# Fitting two helices to a CHRD domain

The target, a CHRD domain-containing protein from pithoviruses, presents a sheet on which isoleucines and tyrosines lie among polar side chains, with aspartates near the edges. A binder has to cover the greasy patches without stranding polar groups that would otherwise bond to water. The starting design is a 69-residue minibinder that lays two helices across this surface.

Target sequence: MGTVTSMQPGADPDPSPTTPAGIMSLILNGDDLYWQISFYDLSSDAISVTLNRHGDPVFDLGSNSNQPTLPIKSPIIGGGNLSQRLIDKLLGGKLTLNIGTTLAPKGELVTVICRGDVFKLDKRKCERSCKRRHRHHSE

Starting binder: QEEEEEAAERREMLRFLRMMKRDVEEEMEEEAANPGRDPRRRRKFLRALKKMLENIEREIREVEEEMAA

Computed backbone of the complex, before any changes:
């Protein structure tokens, strides 16, 4: 499928009468990430749109968007510069995109970003990076 | 009927994709008209938006082809 990816419901247990949905479109040009994030039917106001690692925000898409104020309204469209370490994690399937809301602040919509979800304008060699999204730890 | 449900899902996806296309087009117009802080940043952003639009249009065509089959 192309660079348009449906987001998944988060793990938060809040029973909403709505069925939230979202779609992300991501373009990477060198160190610059550009995005369109669209969402609807959230259980409460969107308060964050972030890239997360292990559940912690590491880059704020909402504040770098066309709508930097709260509450965040769909769609958000923006761009920002990422460190090489963040780019490596993005293309390596180690980051999630999270939409946090008042009732589900850790993420009402959460999805792992795989290499295939990112359209690279400069055709660099990072195309085989997204293999595993979850690891079991025996300890 | 399962085929009717799949067709409805494709129509809904198509509606959503067309909304996304409109949103990107509007952002491109706003960015082109925005003096911005840096002309180089504006050019880079517009290039990325144009590619997003192309990807959305490709997705629309793929859904339309599935509906015609």
């Amino acid at each position: 499928m192309g660079t348009v990816t449906s987001m998944q419901p988060g793990a938060d247990p809040d029973p909403s009468p709505t069925t939230p949905a979202g779609i992300m479109s991501l373009i990477l040009n060198g160190d610059d990430l550009y995005w369109q994030i669209s969402f609807y039917d959230l259980s409460s106001d969107a308060i964050s749109v972030t890239l997360n690692r292990h559940g912690d925000p590491v880059f704020d898409l909402g504040s770098n968007s066309n709508q930097p104020t709260l509450p965040i309204k769909s769609p958000i469209i923006g761009g920002g510069n990422l460190s090489q370490r963040l780019i490596d994690k993005l293309l390596g399937g180690k980051l999630t995109l999270n939409i946090g809301t008042t009732l589900a602040p850790k993420g009402e919509l959460v999805t792992v970003i795989c290499r295939g979800d990112v359209f690279k304008l400069d055709k660099r060699k990072c195309e085989r990076s997204c293999k595993r999204r979850h690891r079991h730890h025996s300890e | 009927q399962e085929e009717e449900e799949e067709a409805a899902e494709r129509r809904e996806m198509l509606r959503f994709l067309r909304m996304m296309k409109r949103d990107v087009e509007e952002e491109m117009e706003e960015e082109a008209a925005n003096p911005g802080r840096d002309p180089r940043r504006r050019r880079k952003f517009l290039r990325a938006l144009k590619k997003m639009l192309e990807n959305i249009e490709r997705e629309i065509r793929e859904v339309e082809e599935e509906m015609a089959a």

All structures and changes in binding described here are computed, and none has been checked by experiment. Each variant is compared with the parent, the best design up to that point. Residues belong to the binder unless assigned to the target.

## 1. Asp23→Gln + Ile56→Met

This variant is far inferior by the score. In the parent, Asp23 on helix 1 rests against target Pro75, while Ile56 on helix 2 grazes target Val4 and Gln36. The mutations remove a charge and a branched side chain, but no reliable pose emerges to show which matters.

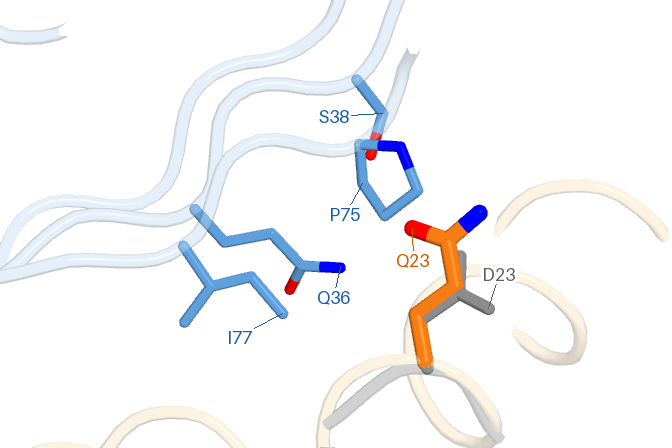
Asp23→Gln overlaid on the parent's pose near target Gln36, Ser38, Pro75 and Ile77, with the old side chain gray, the new one orange and target residues blue. Only one of the repeated predictions is pictured each time, with dashes for its possible hydrogen bonds; a bond that most other predictions lack is treated as absent in the text.

## 2. Met20→Leu + Glu27→Val

The pair is predicted to be severely damaging. Met20 lies against target Val4, Ile23 and Gln36, and Glu27 hydrogen-bonds to target Asn66 while touching target Ile77. Leucine may lack methionine's reach and valine cannot make that bond, though the variant's placement is too uncertain to check either idea.

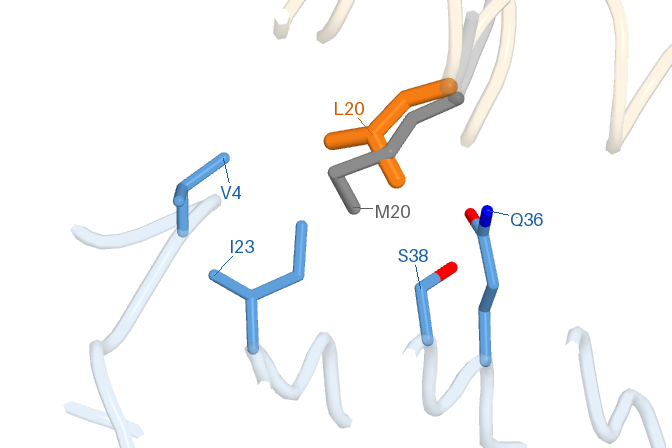
Met20→Leu near target Val4, Ile23, Gln36 and Ser38.

## 3. Leu17→Phe + Asp23→Asn

Binding is predicted to be much weaker, and the complex is poorly defined. Leu17 only brushes target Val4 in the parent. Asparagine keeps the shape of Asp23, beside target Pro75, but drops its charge. These sparse contacts do not explain the loss.

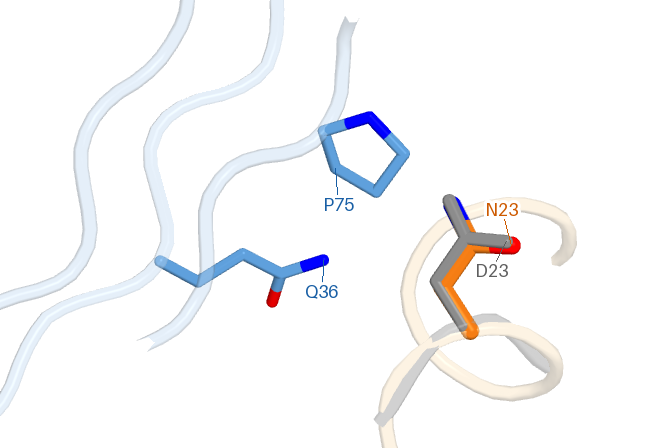
Asp23→Asn overlaid on the parent's pose near target Gln36 and Pro75.

## 4. Met20→Ser + Met52→Val

These mutations are predicted to be very harmful and give no dependable pose. Both methionines reach onto the sheet, with Met52 covering target Ile27, Tyr34 and Trp35. Shortening the two together probably leaves the center underfilled.

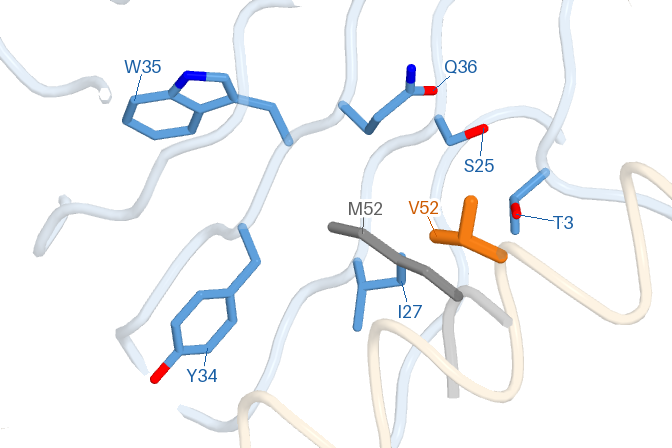
Met52→Val near target Thr3, Ser25, Ile27, Tyr34, Trp35 and Gln36.

## 5. Phe45→Asn + Ala48→Leu

By the score, the result is greatly inferior. On the parent's helix 2, Phe45 covers target Tyr34, Ile77 and Gly78, and Ala48 meets the same tyrosine. Losing the ring could uncover that patch and leucine could crowd it, but the model settles on no clear arrangement.

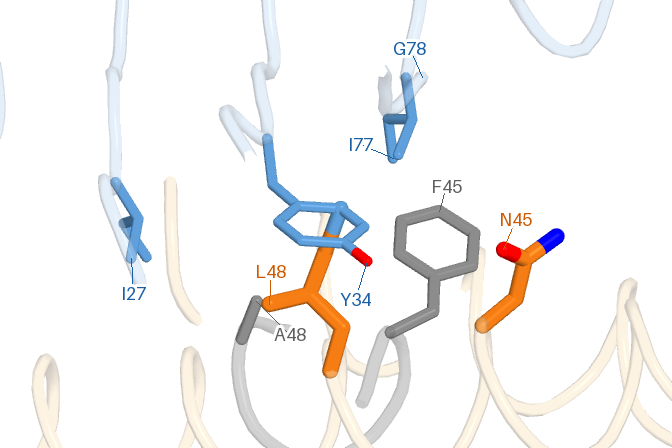
Phe45→Asn and Ala48→Leu near target Ile27, Tyr34, Ile77 and Gly78.

## 6. Arg47→Glu + Asn55→Glu

The prediction is for far weaker binding, with no trustworthy pose. Arg47 skims target Asn29 and Leu121, while Asn55 hydrogen-bonds to target Thr3 and touches target Phe119. Two new carboxylates may be costly to shield from water beside these partly nonpolar surfaces.

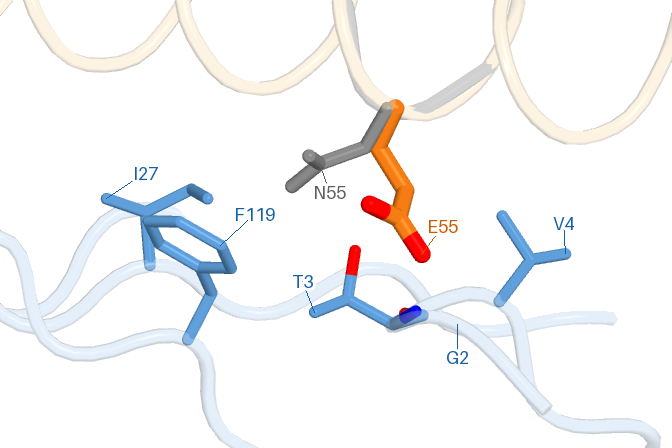
Asn55→Glu overlaid on the parent's pose near target Gly2, Thr3, Val4, Ile27 and Phe119.

## 7. Val24→Asn + Met52→Ile

This variant is predicted to bind much more tightly and becomes the parent. Val24 hardly reaches target Gln36 and Ile77, whereas Asn24 hydrogen-bonds to that glutamine. Ile52 keeps methionine's contacts with target Ile27 and Trp35 and trades target Tyr34 for Gln36. Pairing the target's amide while packing beside it plausibly explains the gain, although neither mutation is tested alone.

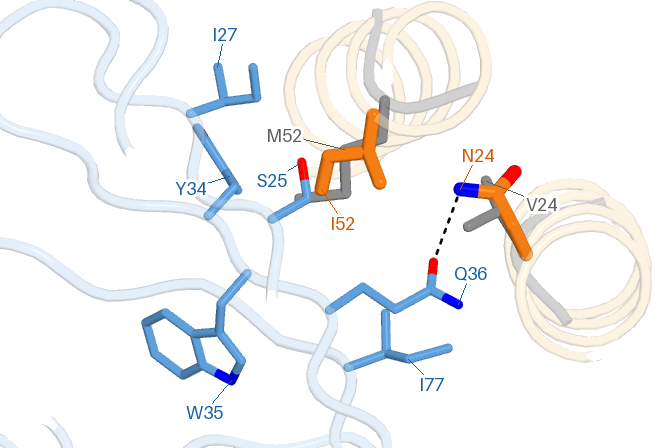
Met52→Ile and Val24→Asn near target Ser25, Ile27, Tyr34, Trp35, Gln36 and Ile77.

## 8. Phe16→Tyr

The mutation is predicted to be advantageous and is carried forward. Phe16 lies on target Ile23 and Tyr40. Tyrosine shifts from Ile23 to target Ala21, stays on Tyr40 and adds a backbone hydrogen bond with it, and also bonds to target Asp41. Polar bonding at this edge apparently outweighs a new, unfavorable approach of Glu12 to that aspartate.

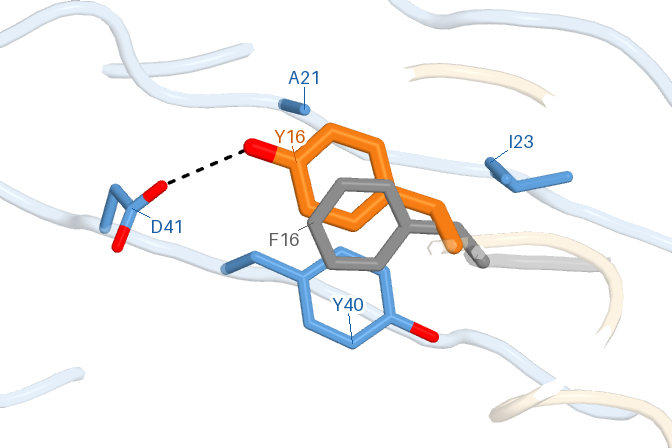
Phe16→Tyr near target Ala21, Ile23, Tyr40 and Asp41.

## 9. Asp23→Ile + Asn55→His

This combination is predicted to be highly damaging, and its pose is unresolved. Isoleucine puts a branched hydrocarbon where Asp23 meets target Pro75. Histidine adds a ring where Asn55 now only grazes target residues including Thr3 and Phe119. The contacts do not identify a cause.

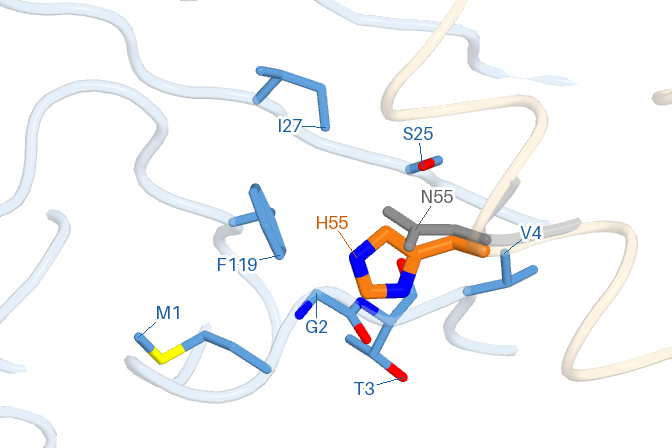
Asn55→His overlaid on the parent's pose near target Met1, Gly2, Thr3, Val4, Ser25, Ile27 and Phe119.

## 10. Tyr16→Arg + Lys51→Gln

The variant is superior by the score, so both mutations pass into the parent. Arg16 gives up tyrosine's hydrogen bonds and its contact with target Ala21, but stays on target Tyr40 and forms a salt bridge with target Asp41. Glu12 no longer sits near that acid. Gln51 keeps lysine's packing on target Ile27 and Phe119, while Arg47 takes over target Leu121. Better charge matching is a likely reason, though Gln51 may contribute.

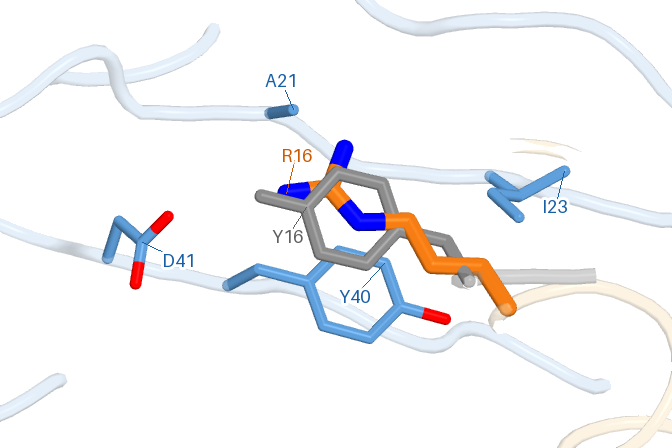
Tyr16→Arg near target Ala21, Ile23, Tyr40 and Asp41.

## 11. Gly36→Lys + Glu54→Lys

Both together are predicted to be harmless, with no gain, and the parent stays. Neither position 36 in the loop nor 54 on helix 2 holds a lasting contact with the target, before or after. Added positive charge away from the interface seems to do little.

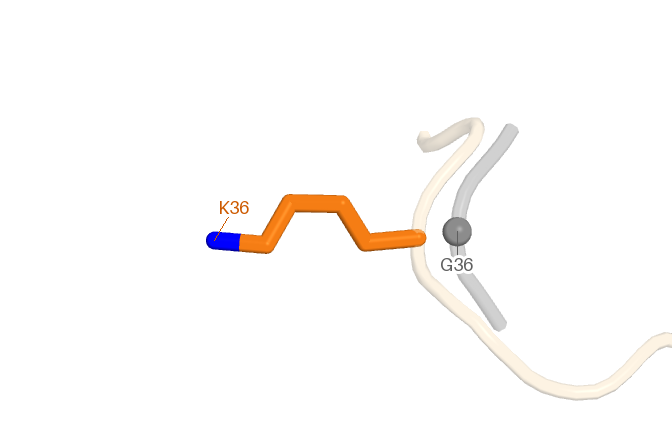
Gly36→Lys, with no target residue near enough to be drawn.

## 12. Glu27→Asp + Leu49→Asn

Predicted binding weakens sharply, and no convincing pose remains. Glu27 leans on target Ile77, which Leu49 just reaches. Both replacements offer less hydrocarbon to that isoleucine, and losing the leucine might also loosen the packing between the helices.

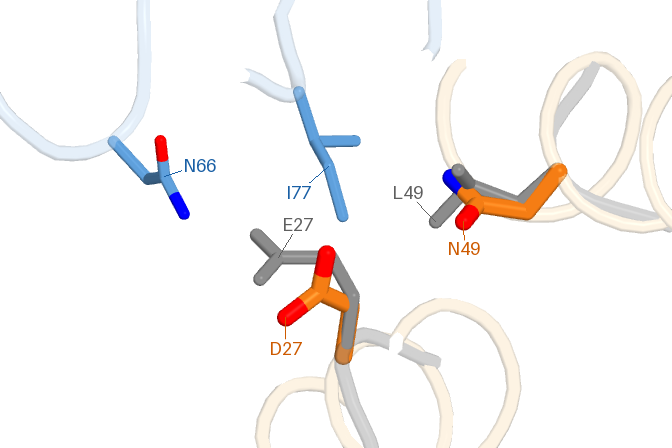
Glu27→Asp and Leu49→Asn overlaid on the parent's pose near target Asn66 and Ile77.

## 13. Arg16→Asn + Phe45→Asn

This pair is predicted to be harmful. Asn16 still touches target Tyr40, but the salt bridge to target Asp41 is gone and Glu12 again approaches that like charge. Asn45 only skims target Tyr34, abandoning target Ile77 and Gly78. Either end of the interface could account for the decline.

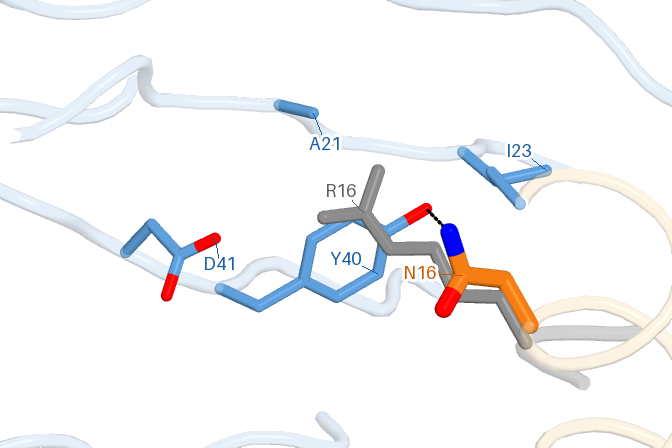
Arg16→Asn near target Ala21, Ile23, Tyr40 and Asp41.

## 14. Glu59→Ser

The change is predicted to be tolerated, with binding about level, and is not kept. Like glutamate, serine touches target Val4, and it adds a hydrogen bond to that residue's backbone. Asn55 gains a bond to target Ser25, while Arg47 leaves target Leu121. Such exposed bonds may do little more than replace bonds to water.

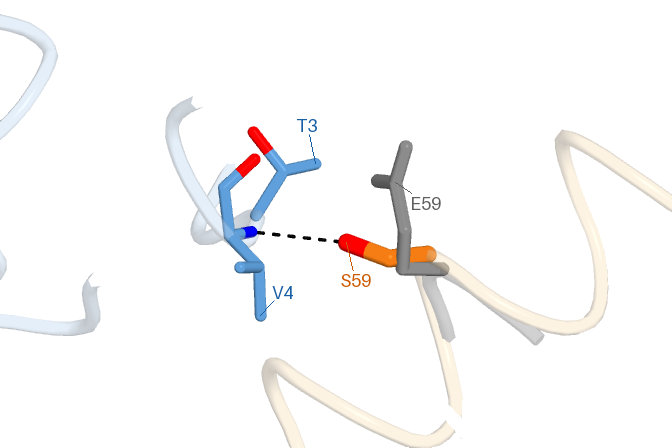
Glu59→Ser near target Thr3 and Val4.

## 15. Arg16→Trp + Ala48→Asn

The score rates this variant far inferior. Trp16 spreads over target Ala21 to Ile23 and Ser38 to Tyr40, but forfeits the salt bridge to target Asp41. Asn48 bonds to target Asn29 and stays on target Tyr34, yet loses alanine's contact with target Ile27. Phe45 also slips off target Ile77. The broader contact evidently does not repay the lost charge pair and disturbed packing.

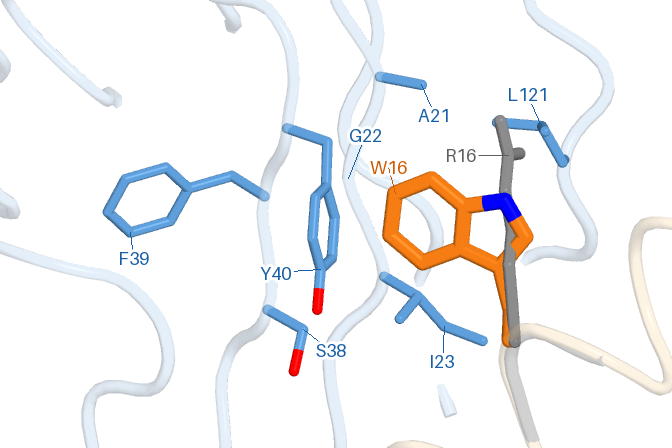
Arg16→Trp, with the parent overlaid on the new pose, near target Ala21, Gly22, Ile23, Ser38, Phe39, Tyr40 and Leu121.

## 16. Glu27→Lys + Asn55→Phe

By the score, this variant is about equal to the parent, which is retained. Lys27 meets target Ile77 as glutamate does, suggesting that a long side chain matters more here than the sign of its charge. Phe55 exchanges the hydrogen bond to target Thr3 for packing on target Thr3, Ile27 and Phe119, perhaps an even trade.

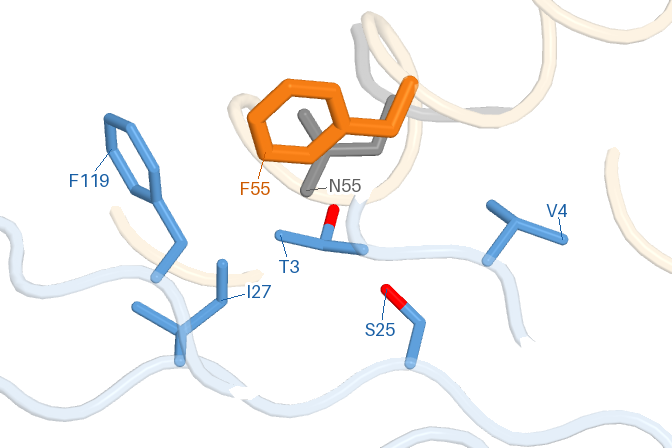
Asn55→Phe near target Thr3, Val4, Ser25, Ile27 and Phe119.

## 17. Leu17→Phe + Phe45→Tyr

Predicted binding is essentially unchanged, and neither mutation is adopted. Phe17 settles on target Ile23, which leucine only brushes. Tyr45 keeps target Tyr34 and Gly78 but loses target Ile77. Both sites appear to accept these rings, although opposing effects could be canceling.

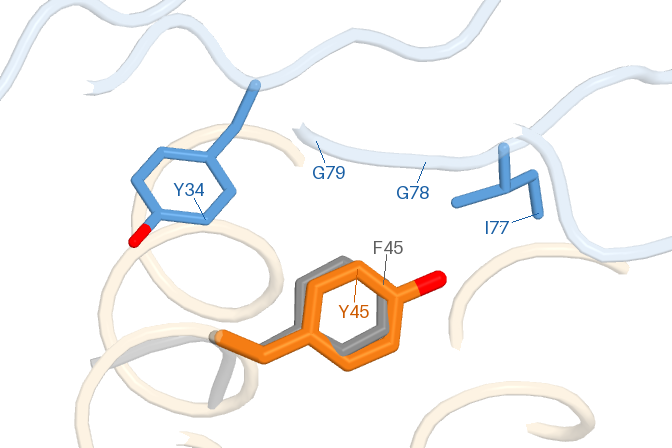
Phe45→Tyr near target Tyr34, Ile77, Gly78 and Gly79.

## 18. Met20→Val + Asp23→Phe

The variant is predicted to bind far more weakly. Val20 preserves a backbone hydrogen bond with target Gln36 but loses methionine's packing on it and on target Ile23. Phe23 extends from target Pro75 to Gln36 and Ile77, while Phe45 loses target Gly78 and Ile52 loses target Trp35. New bulk at the rim probably cannot make up for thinner central packing.

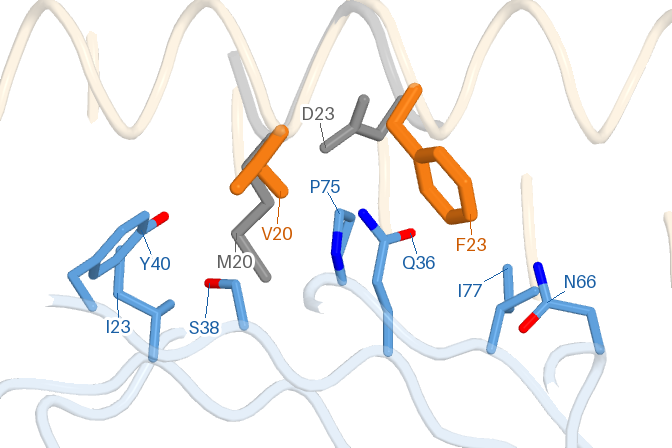
Met20→Val and Asp23→Phe near target Ile23, Gln36, Ser38, Tyr40, Asn66, Pro75 and Ile77.

## What this target wants

The best design is variant 10, which differs from the start by Phe16→Arg + Val24→Asn + Lys51→Gln + Met52→Ile. It is far superior to the start by the score, and its interface is modelled with confidence.

Final binder: QEEEEEAAERREMLRRLRMMKRDNEEEMEEEAANPGRDPRRRRKFLRALKQILENIEREIREVEEEMAA

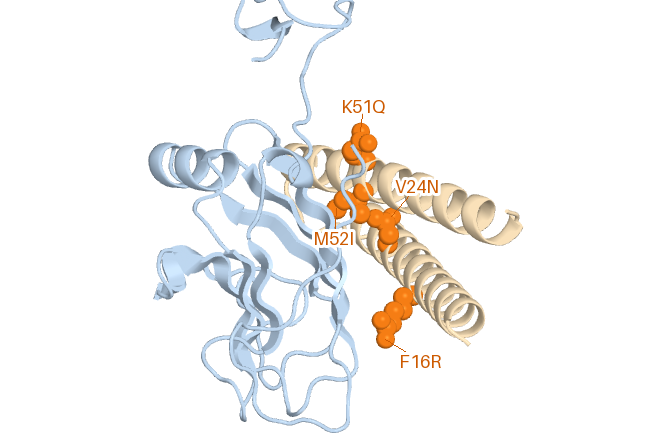
The final complex, with the target pale blue, the binder pale orange and side chains that differ from the start as orange spheres.

The predictions favor a nonpolar center: flexible Met20 over target Ile23, Ile52 against target Ile27 and Trp35, an aromatic ring at 45 over target Tyr34, and small Ala48 between them. They also favor polar groups with specific partners, namely Asn24 with target Gln36 and Arg16 with target Asp41. Lys44 pairs with target Asp32 and Gln51 lies on target Ile27 and Phe119, though neither contribution is isolated. Position 59 and, in the pairs tried, 36 and 54 look permissive.

The predictions disfavor variants that replace Met20 or Asp23, enlarge Ala48, shorten Glu27, put asparagine at 45 or give up the Arg16 salt bridge. All these warnings come from paired mutations, so individual blame is uncertain. Across the series, extra contacts alone are not enough, and the favored designs keep the central packing while matching the target's polar groups.